# Designing an antibody against cyclic phosphodiesterase

Target, cyclic phosphodiesterase from Mesangiospermae: MDPTDQSPEEVYSVWALPPEPVRDRFRRIMEGLRAAYGGPAFEPHVTVVGDFRGRRSEAVKVVGASDHCCANFGYNRKTPYMPHVSLLYGDLTDEEKEEARKKAEELDKDIYVLEFEISELALYRTDTTDKTLESWELVEVCHLGS

Starting antibody Fv, with heavy (HC) and light (LC) chains each numbered sequentially: VH: EVQLVESGGGLVQPGGSLRLSCAASGFTFSDSSLHWVRQAPGKGLEWVGWIDLSSGSTDYADSVKGRFTISADTSKNTAYLQMNSLRAEDTAVYYCARLYVREQYWGQGTLVTVSS VL: DIQMTQSPSSLSASVGDRVTITCRASQDIGSNPAWYQQKPGKAPKLLIYSASKLQSGVPSRFSGSGSGTDFTLTISSLQPEDFATYYCQQYFSLPRTFGQGTKVEIK

Computed backbone of the complex, before any changes:
Amino acid sequence: MDPTDQSPEEVYSVWALPPEPVRDRFRRIMEGLRAAYGGPAFEPHVTVVGDFRGRRSEAVKVVGASDHCCANFGYNRKTPYMPHVSLLYGDLTDEEKEEARKKAEELDKDIYVLEFEISELALYRTDTTDKTLESWELVEVCHLGS
Amino acid sequence: EVQLVESGGGLVQPGGSLRLSCAASGFTFSDSSLHWVRQAPGKGLEWVGWIDLSSGSTDYADSVKGRFTISADTSKNTAYLQMNSLRAEDTAVYYCARLYVREQYWGQGTLVTVSS
Amino acid sequence: DIQMTQSPSSLSASVGDRVTITCRASQDIGSNPAWYQQKPGKAPKLLIYSASKLQSGVPSRFSGSGSGTDFTLTISSLQPEDFATYYCQQYFSLPRTFGQGTKVEIK
Repeated sequence: MDPTDQSPEEVYSVWALPPEPVRDRFRRIMEGLRAAYGGPAFEPHVTVVGDFRGRRSEAVKVVGASDHCCANFGYNRKTPYMPHVSLLYGDLTDEEKEEARKKAEELDKDIYVLEFEISELALYRTDTTDKTLESWELVEVCHLGS
Repeated sequence: EVQLVESGGGLVQPGGSLRLSCAASGFTFSDSSLHWVRQAPGKGLEWVGWIDLSSGSTDYADSVKGRFTISADTSKNTAYLQMNSLRAEDTAVYYCARLYVREQYWGQGTLVTVSS
Repeated sequence: DIQMTQSPSSLSASVGDRVTITCRASQDIGSNPAWYQQKPGKAPKLLIYSASKLQSGVPSRFSGSGSGTDFTLTISSLQPEDFATYYCQQYFSLPRTFGQGTKVEIK
């Protein structure tokens, strides 16, 4: 922690981003779900480090540490798609979640068995009070080595 | 109390242009998907196109592709259907609708008549 | 594009009759049809979504069935307020497409 840093403390998250061909496929599913249920757009991702509070310069350092943590604790850069990829943002009932899962499979029948390699980590500022997600900001991208 | 109100309909000659508006209230506009659906007099319903206001994505029926454009002004909570190169077969009541699986809202429609 | 073929185009029925309307999709759409009721001069009203789920506030005499390509709307005992035109619609993919409609008239 840099004691001279006077920037505000904000909420951040570290996301693993699927490669673009896979992201496009998820984006199409997510558009279909939003057409059916509403909700804001966001980038397809897997959460690596959930919400944490800090200053911007500290959060940027967490992205580097997250890459080392993933490598050190056996995070698999090659990962099958699992329900871990968020497809729809919102407070859904259990029934609505199940309907959304069925809809995703109807939009793309192979989505739940898709495998892909993670090549990027992204640091986002994620103001959890903003339900529209309009204030959510990409801060930094870290490209994982091949 | 969701409301969708279409306006801008009227009489226009073939080859002309017209812009319809859909004023929305009672829901978060920027997170919405809105559809335009039309119905020729005495005929069935035909989907025209849609916009996803979160992403800006649009899509159109083949019958209007290249001639119609959907846009929006989020500061005014209003979507637009710009209709160019109008033809007699475009004569219809035009509805703006939010078509979610469990919750749908339709406007009252606005009549567009394309005639010489 | 997915075509929705609806039949019959019209029918005459008496109050109390059982009415059945069918809709066939040109390809498998899973459980993605909706059914609408439309009265003259009014916007369509959603009755059934996800092939068989009844919209809130819709009377239980309406029911939907089917999956894949063949779908049915049933009114178990026709009431005076049910004389209207009915449409199926698929929302599996864009463009969303409607059946041609079925006009239900009083006999």

All structures and binding outcomes here are computed predictions, not laboratory measurements.

## HC L to M at position 99

HC L99 only grazes target A35. What does a more flexible methionine do here?

Result: The mutation is computed to be unfavorable, so the starting antibody remains the current lead. No reliable pose emerges, and so faint a contact does not explain the loss.

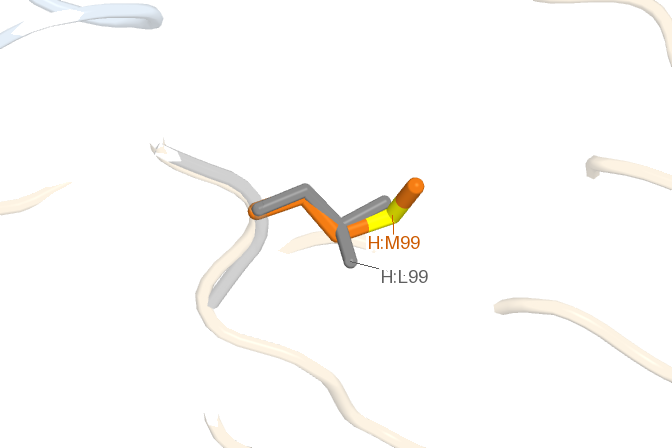
HC L to M at position 99 on the earlier pose, old side chain gray and new orange; target residues, blue elsewhere, are too distant to appear. In every panel, a dashed line is a polar contact in that particular model; the text goes by what most predictions agree on, which may be fewer bonds.

## HC Y to G at position 100; LC Y to A at position 91

HC Y100 rests against target A36, Y37 and G38, while the LC Y91 backbone hydrogen-bonds to target K103. What happens without both rings?

Result: Removing them is computed to be unfavorable, and both stay. The pose is uncertain; lost HC Y100 packing is a plausible cause.

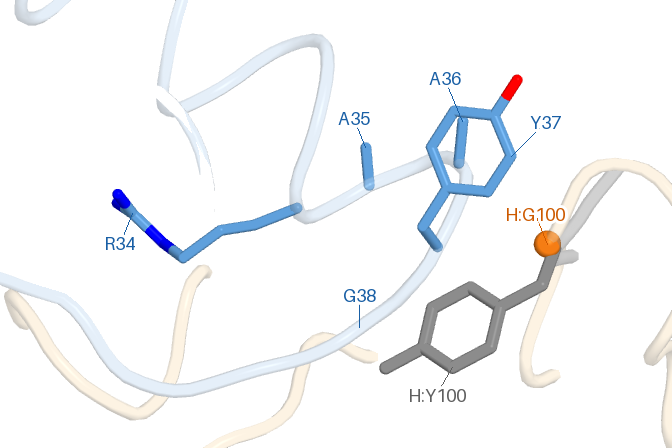
HC Y to G at position 100, overlaid on the earlier pose beside target R34 through G38.

## HC Y to Q at position 100; LC S to M at 31 and N to T at 32

HC Y100 covers target A36 through G38, LC S31 brushes target E106, and LC N32 hydrogen-bonds to target K103 and E106. How does replacing all three fare?

Result: This design is computed to be unfavorable and is dropped. Without a dependable pose, no single mutation can be blamed.

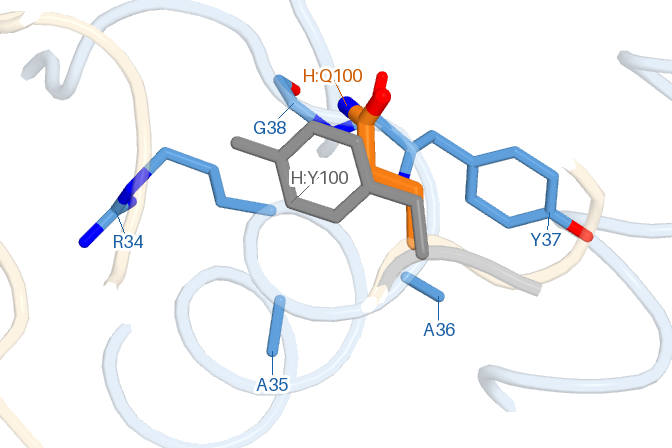
HC Y to Q at position 100, overlaid on the earlier pose beside target R34 through G38.

## HC D to N at position 52 and L to F at 99

HC D52 forms a salt bridge with target R34 but lies near acidic target E31; HC L99 grazes target A35. What comes of neutralizing one and enlarging the other?

Result: The pair is computed to be unfavorable and is discarded. No pose is convincing, but losing the salt bridge may outweigh relieving the repulsion.

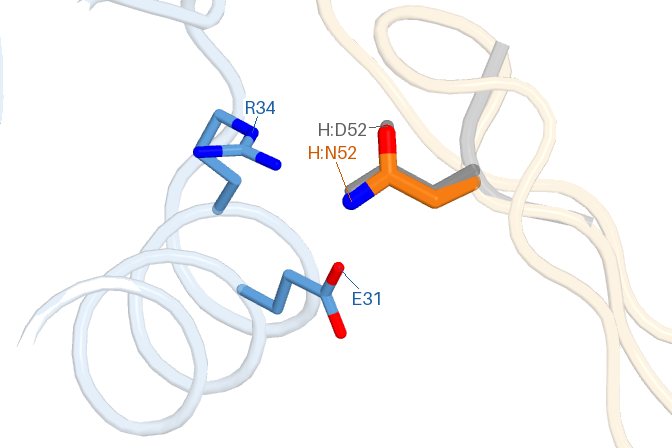
HC D to N at position 52, overlaid on the earlier pose near target E31 and R34.

## HC W to M at position 50; LC S to Q at position 31

HC W50 lies against target A35, and LC S31 skims target E106. How do two flexible side chains compare?

Result: They are computed to be unfavorable, and the current lead stands. The pose is unresolved; methionine may replace tryptophan's broad surface poorly.

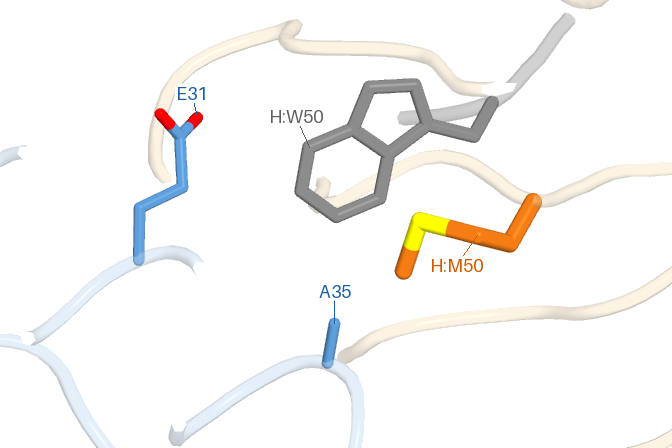
HC W to M at position 50, with target E31 and A35.

## HC D to S at position 31; LC N to F at 32 and F to L at 92

HC D31 contacts target G39 and P40, LC N32 hydrogen-bonds to target K103 and E106, and LC F92 leans on target E106. What follows from rearranging this chemistry?

Result: Computed to be favorable, this design becomes the current lead. HC S31 still contacts target P40, and LC F32 lies along target K102 and K103. LC L92 meets target E106 and L107, its backbone hydrogen-bonding to target K103. Nonpolar packing along this helix, including the lysines' hydrocarbon stems, may help, though the mutations' contributions cannot be separated.

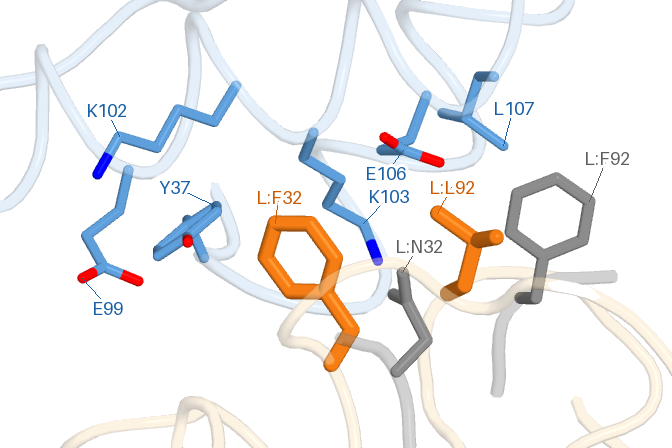
LC N to F at position 32 and F to L at 92, with target K102, K103, E106 and L107.

## LC D to K at position 28 and P to R at 95

LC D28 sits near the like-charged target E106; LC P95 has no lasting target contact. What does added positive charge do?

Result: The mutations are computed to be favorable and carry forward. Neither new residue contacts the target steadily, so reduced repulsion may be the reason.

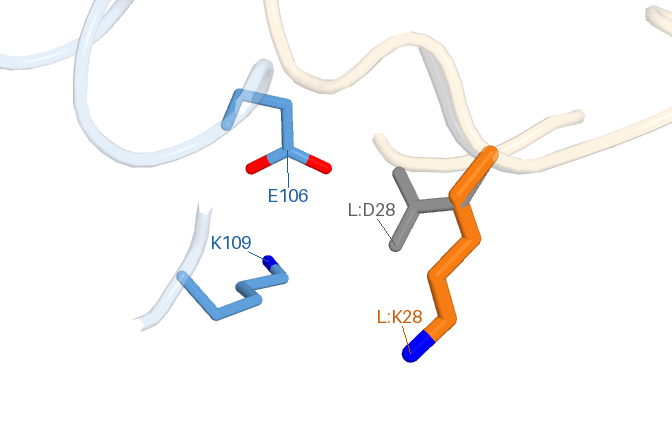
LC D to K at position 28, with target E106 and K109.

## LC G to A at position 30 and S to G at 93

LC G30 brushes target E106, and LC S93 makes no stable target contact. What if one grows while the other shrinks?

Result: The exchange is computed to be unfavorable and is set aside. LC A30 gains packing and a backbone hydrogen bond with target E106, while LC G93 grazes target K103 and L107. Losses elsewhere may outweigh this: HC R102's salt bridge to target E95, and LC L92's contacts with target K103 and L107.

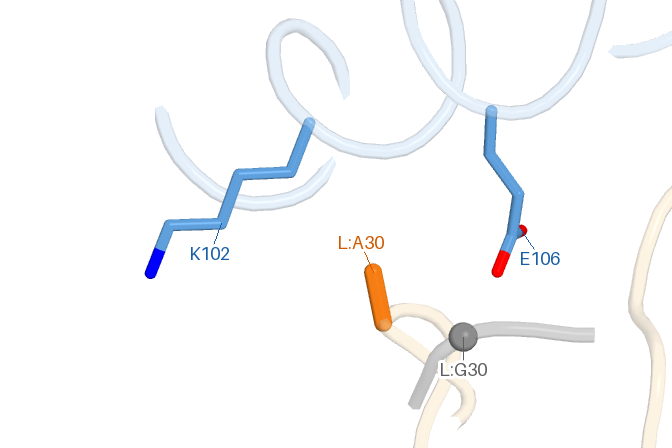
LC G to A at position 30, with target K102 and E106.

## HC S to R at position 55; LC L to F at 92 and R to N at 96

HC S55 skims target R34 and A41, LC L92 engages target K103, E106 and L107, and LC R96 hydrogen-bonds to target A35's backbone. How does this combination fare?

Result: It is computed to be strongly unfavorable and is dropped. No trustworthy pose appears; asparagine may fall short of target A35, and HC R55 may repel target R34.

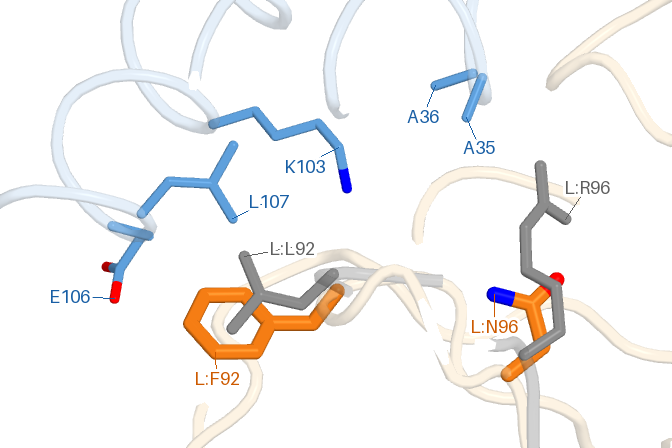
LC L to F at position 92 and R to N at 96, with target A35, K103, E106 and L107.

## LC K to Q at position 53 and L to P at 92

LC K53 forms salt bridges with target E95 and E99; LC L92 meets target K103, E106 and L107. What do a neutral amide and a proline bring?

Result: Together they are computed to be strongly unfavorable, and neither is kept. The pose is uncertain, but lost charge pairing and a constrained backbone could both contribute.

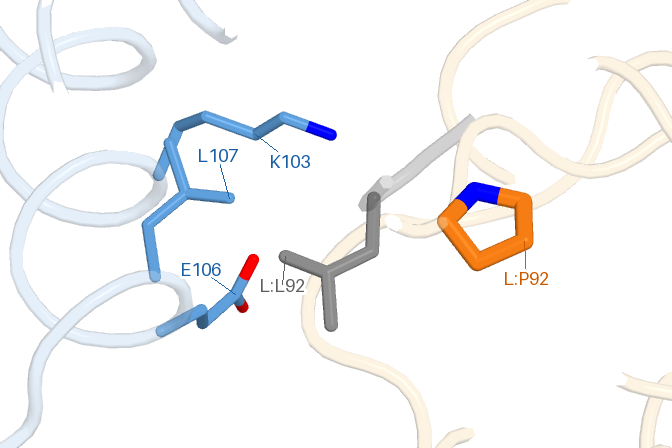
LC L to P at position 92, with target K103, E106 and L107.

## LC S to G at position 93

LC S93 has no persistent target contact. What does glycine do on its own?

Result: Alone, it is computed to be favorable and joins the current lead. LC G93 lightly touches target G32, A35 and L107, although HC W50 loses its packing against target A35. Glycine may let the loop settle closer. The earlier paired loss therefore likely reflects LC A30, alone or in combination.

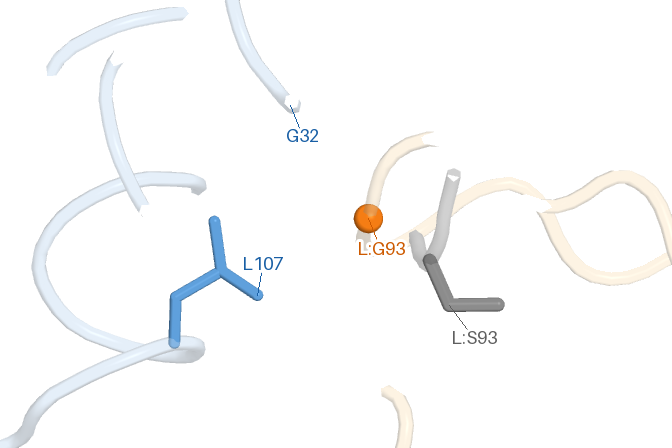
LC S to G at position 93, with target G32 and L107.

## LC K to V at position 28 and F to E at 32

LC K28 now grazes target E106, and LC F32 rests on target K102 and K103. Do those lysines prefer an acid or a ring?

Result: The design is computed to be unfavorable, leaving the current lead unchanged. LC V28 makes no steady contact, and HC W50 regains target A35. LC E32 forms a salt bridge with target K103 but presses against target E106, where repulsion may cancel the benefit.

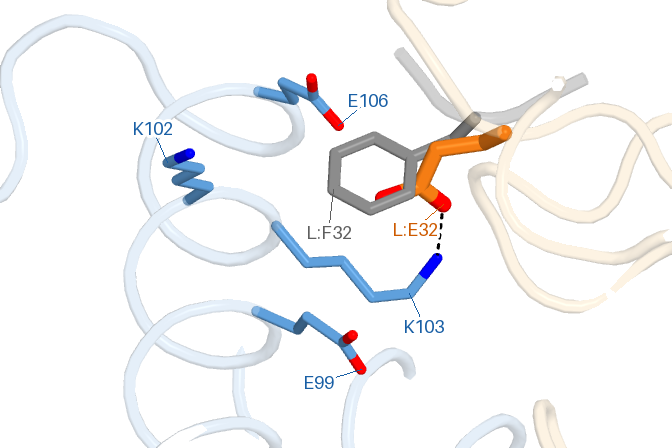
LC F to E at position 32, with target E99, K102, K103 and E106.

## HC L to I at position 53; LC F to N at 32 and G to F at 93

HC L53 lacks steady target contact, LC F32 covers target K102 and K103, and LC G93 skims target G32, A35 and L107. What does relocating the ring do?

Result: These mutations are computed to be strongly unfavorable and are discarded. LC N32 hydrogen-bonds to target K103 and E106, HC W50 regains target A35, and HC I53 stays unengaged. LC F93 meets target L107 while LC L92 loses it, suggesting crowding.

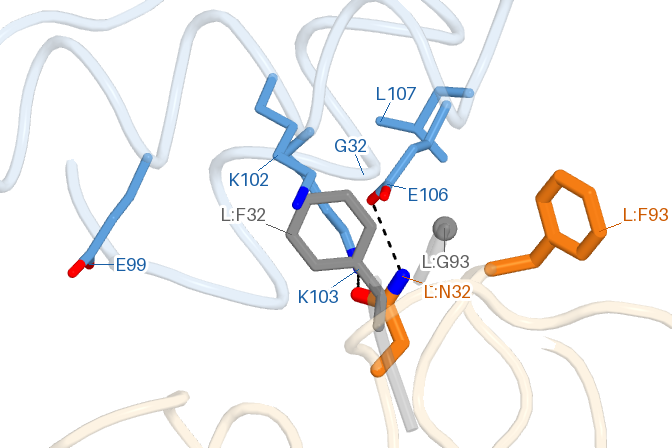
LC F to N at position 32 and G to F at 93, with target K102, K103, E106 and L107.

## HC Y to F at position 100; LC F to Q at position 32

HC Y100 spans target A35 through G38, and LC F32 contacts target K102 and K103. What if one loses its hydroxyl and the other its ring?

Result: The pair is computed to be strongly unfavorable and is dropped. The antibody adopts a different pose, with HC F100 against target D108, K109 and D110 and LC Q32 brushing target L114. Both original anchors may have been weakened.

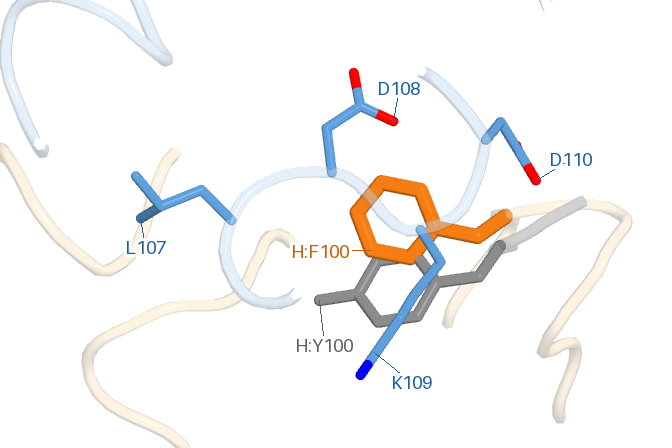
HC Y to F at position 100, with the earlier antibody overlaid on the new pose near target L107 through D110.

## HC Y to I at position 100

HC Y100 lies across target A35 through G38. How does a branched hydrophobic residue compare?

Result: Isoleucine is computed to be unfavorable, so tyrosine stays. HC I100 reaches only target A36 and Y37, and LC L94 loses its packing against target E31. Tyrosine's wider coverage probably matters.

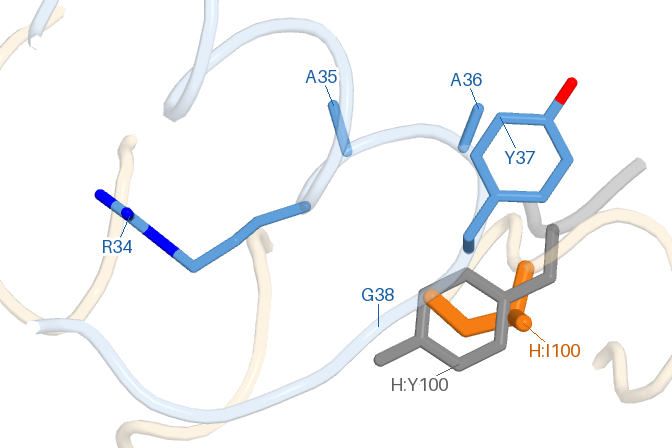
HC Y to I at position 100, with target R34 through G38.

## HC L to I at position 53; LC L to F at position 94

HC L53 has no stable target contact, while LC L94 rests against target E31. What comes of reshaping both?

Result: This design is computed to be favorable and becomes the current lead. HC I53 remains unengaged, and LC F94 only grazes target E31, G32 and A35. These contacts do not explain the gain.

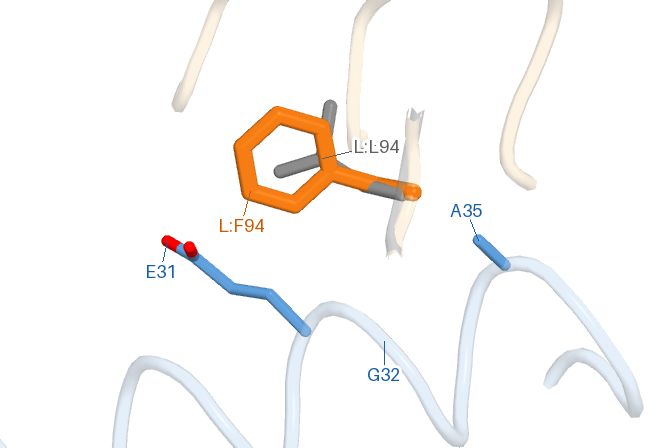
LC L to F at position 94, with target E31, G32 and A35.

## HC Y to F at position 100; LC L to Y at position 92

HC Y100 covers target A35 through G38; LC L92 engages target K103, E106 and L107. How do these aromatic replacements fare?

Result: They are computed to be strongly unfavorable, and the current lead holds. With no reliable pose, either the missing hydroxyl or the bulk of LC Y92 could be responsible.

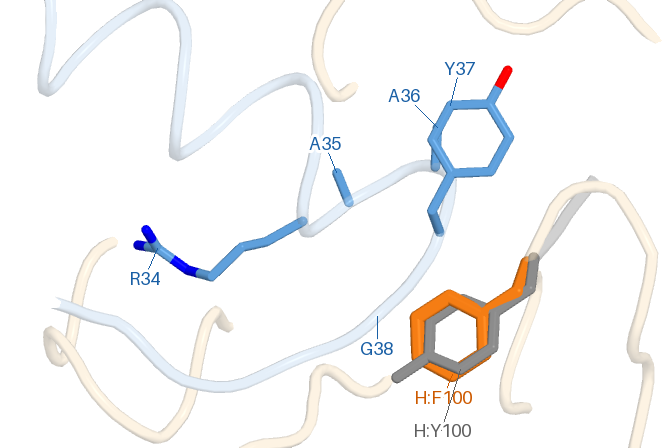
HC Y to F at position 100, with target R34 through G38.

## What this target wants from a binder

The best design, computed to be far more favorable than the start: VH: EVQLVESGGGLVQPGGSLRLSCAASGFTFSSSSLHWVRQAPGKGLEWVGWIDISSGSTDYADSVKGRFTISADTSKNTAYLQMNSLRAEDTAVYYCARLYVREQYWGQGTLVTVSS VL: DIQMTQSPSSLSASVGDRVTITCRASQKIGSFPAWYQQKPGKAPKLLIYSASKLQSGVPSRFSGSGSGTDFTLTISSLQPEDFATYYCQQYLGFRRTFGQGTKVEIK

It carries the new residues HC S31 and I53 and LC K28, F32, L92, G93, F94 and R95.

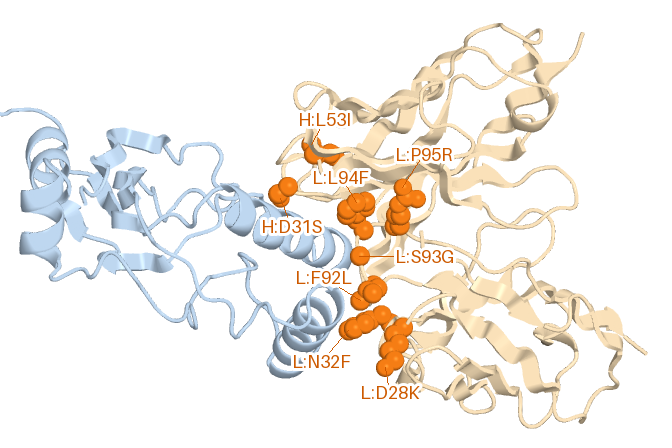
The final complex, with the target pale blue, the antibody pale orange and mutated side chains as orange spheres.

The predictions favor tyrosine at HC 100 across target A35 through G38, beside HC V101's backbone hydrogen bond to target A36. Along the target helix from K102 to L107, they favor nonpolar packing by LC F32 and L92, with tiny glycine at LC 93.

They also favor keeping the surrounding polar contacts: HC R102 and LC K53 at the acidic target patch around E95 and E99, HC D52 at target R34, and LC R96 at target A35's backbone.

They argue against acids near target E106, bulk at LC 93, rings at LC 92 and replacing HC Y100, although most of these warnings come from designs with several mutations.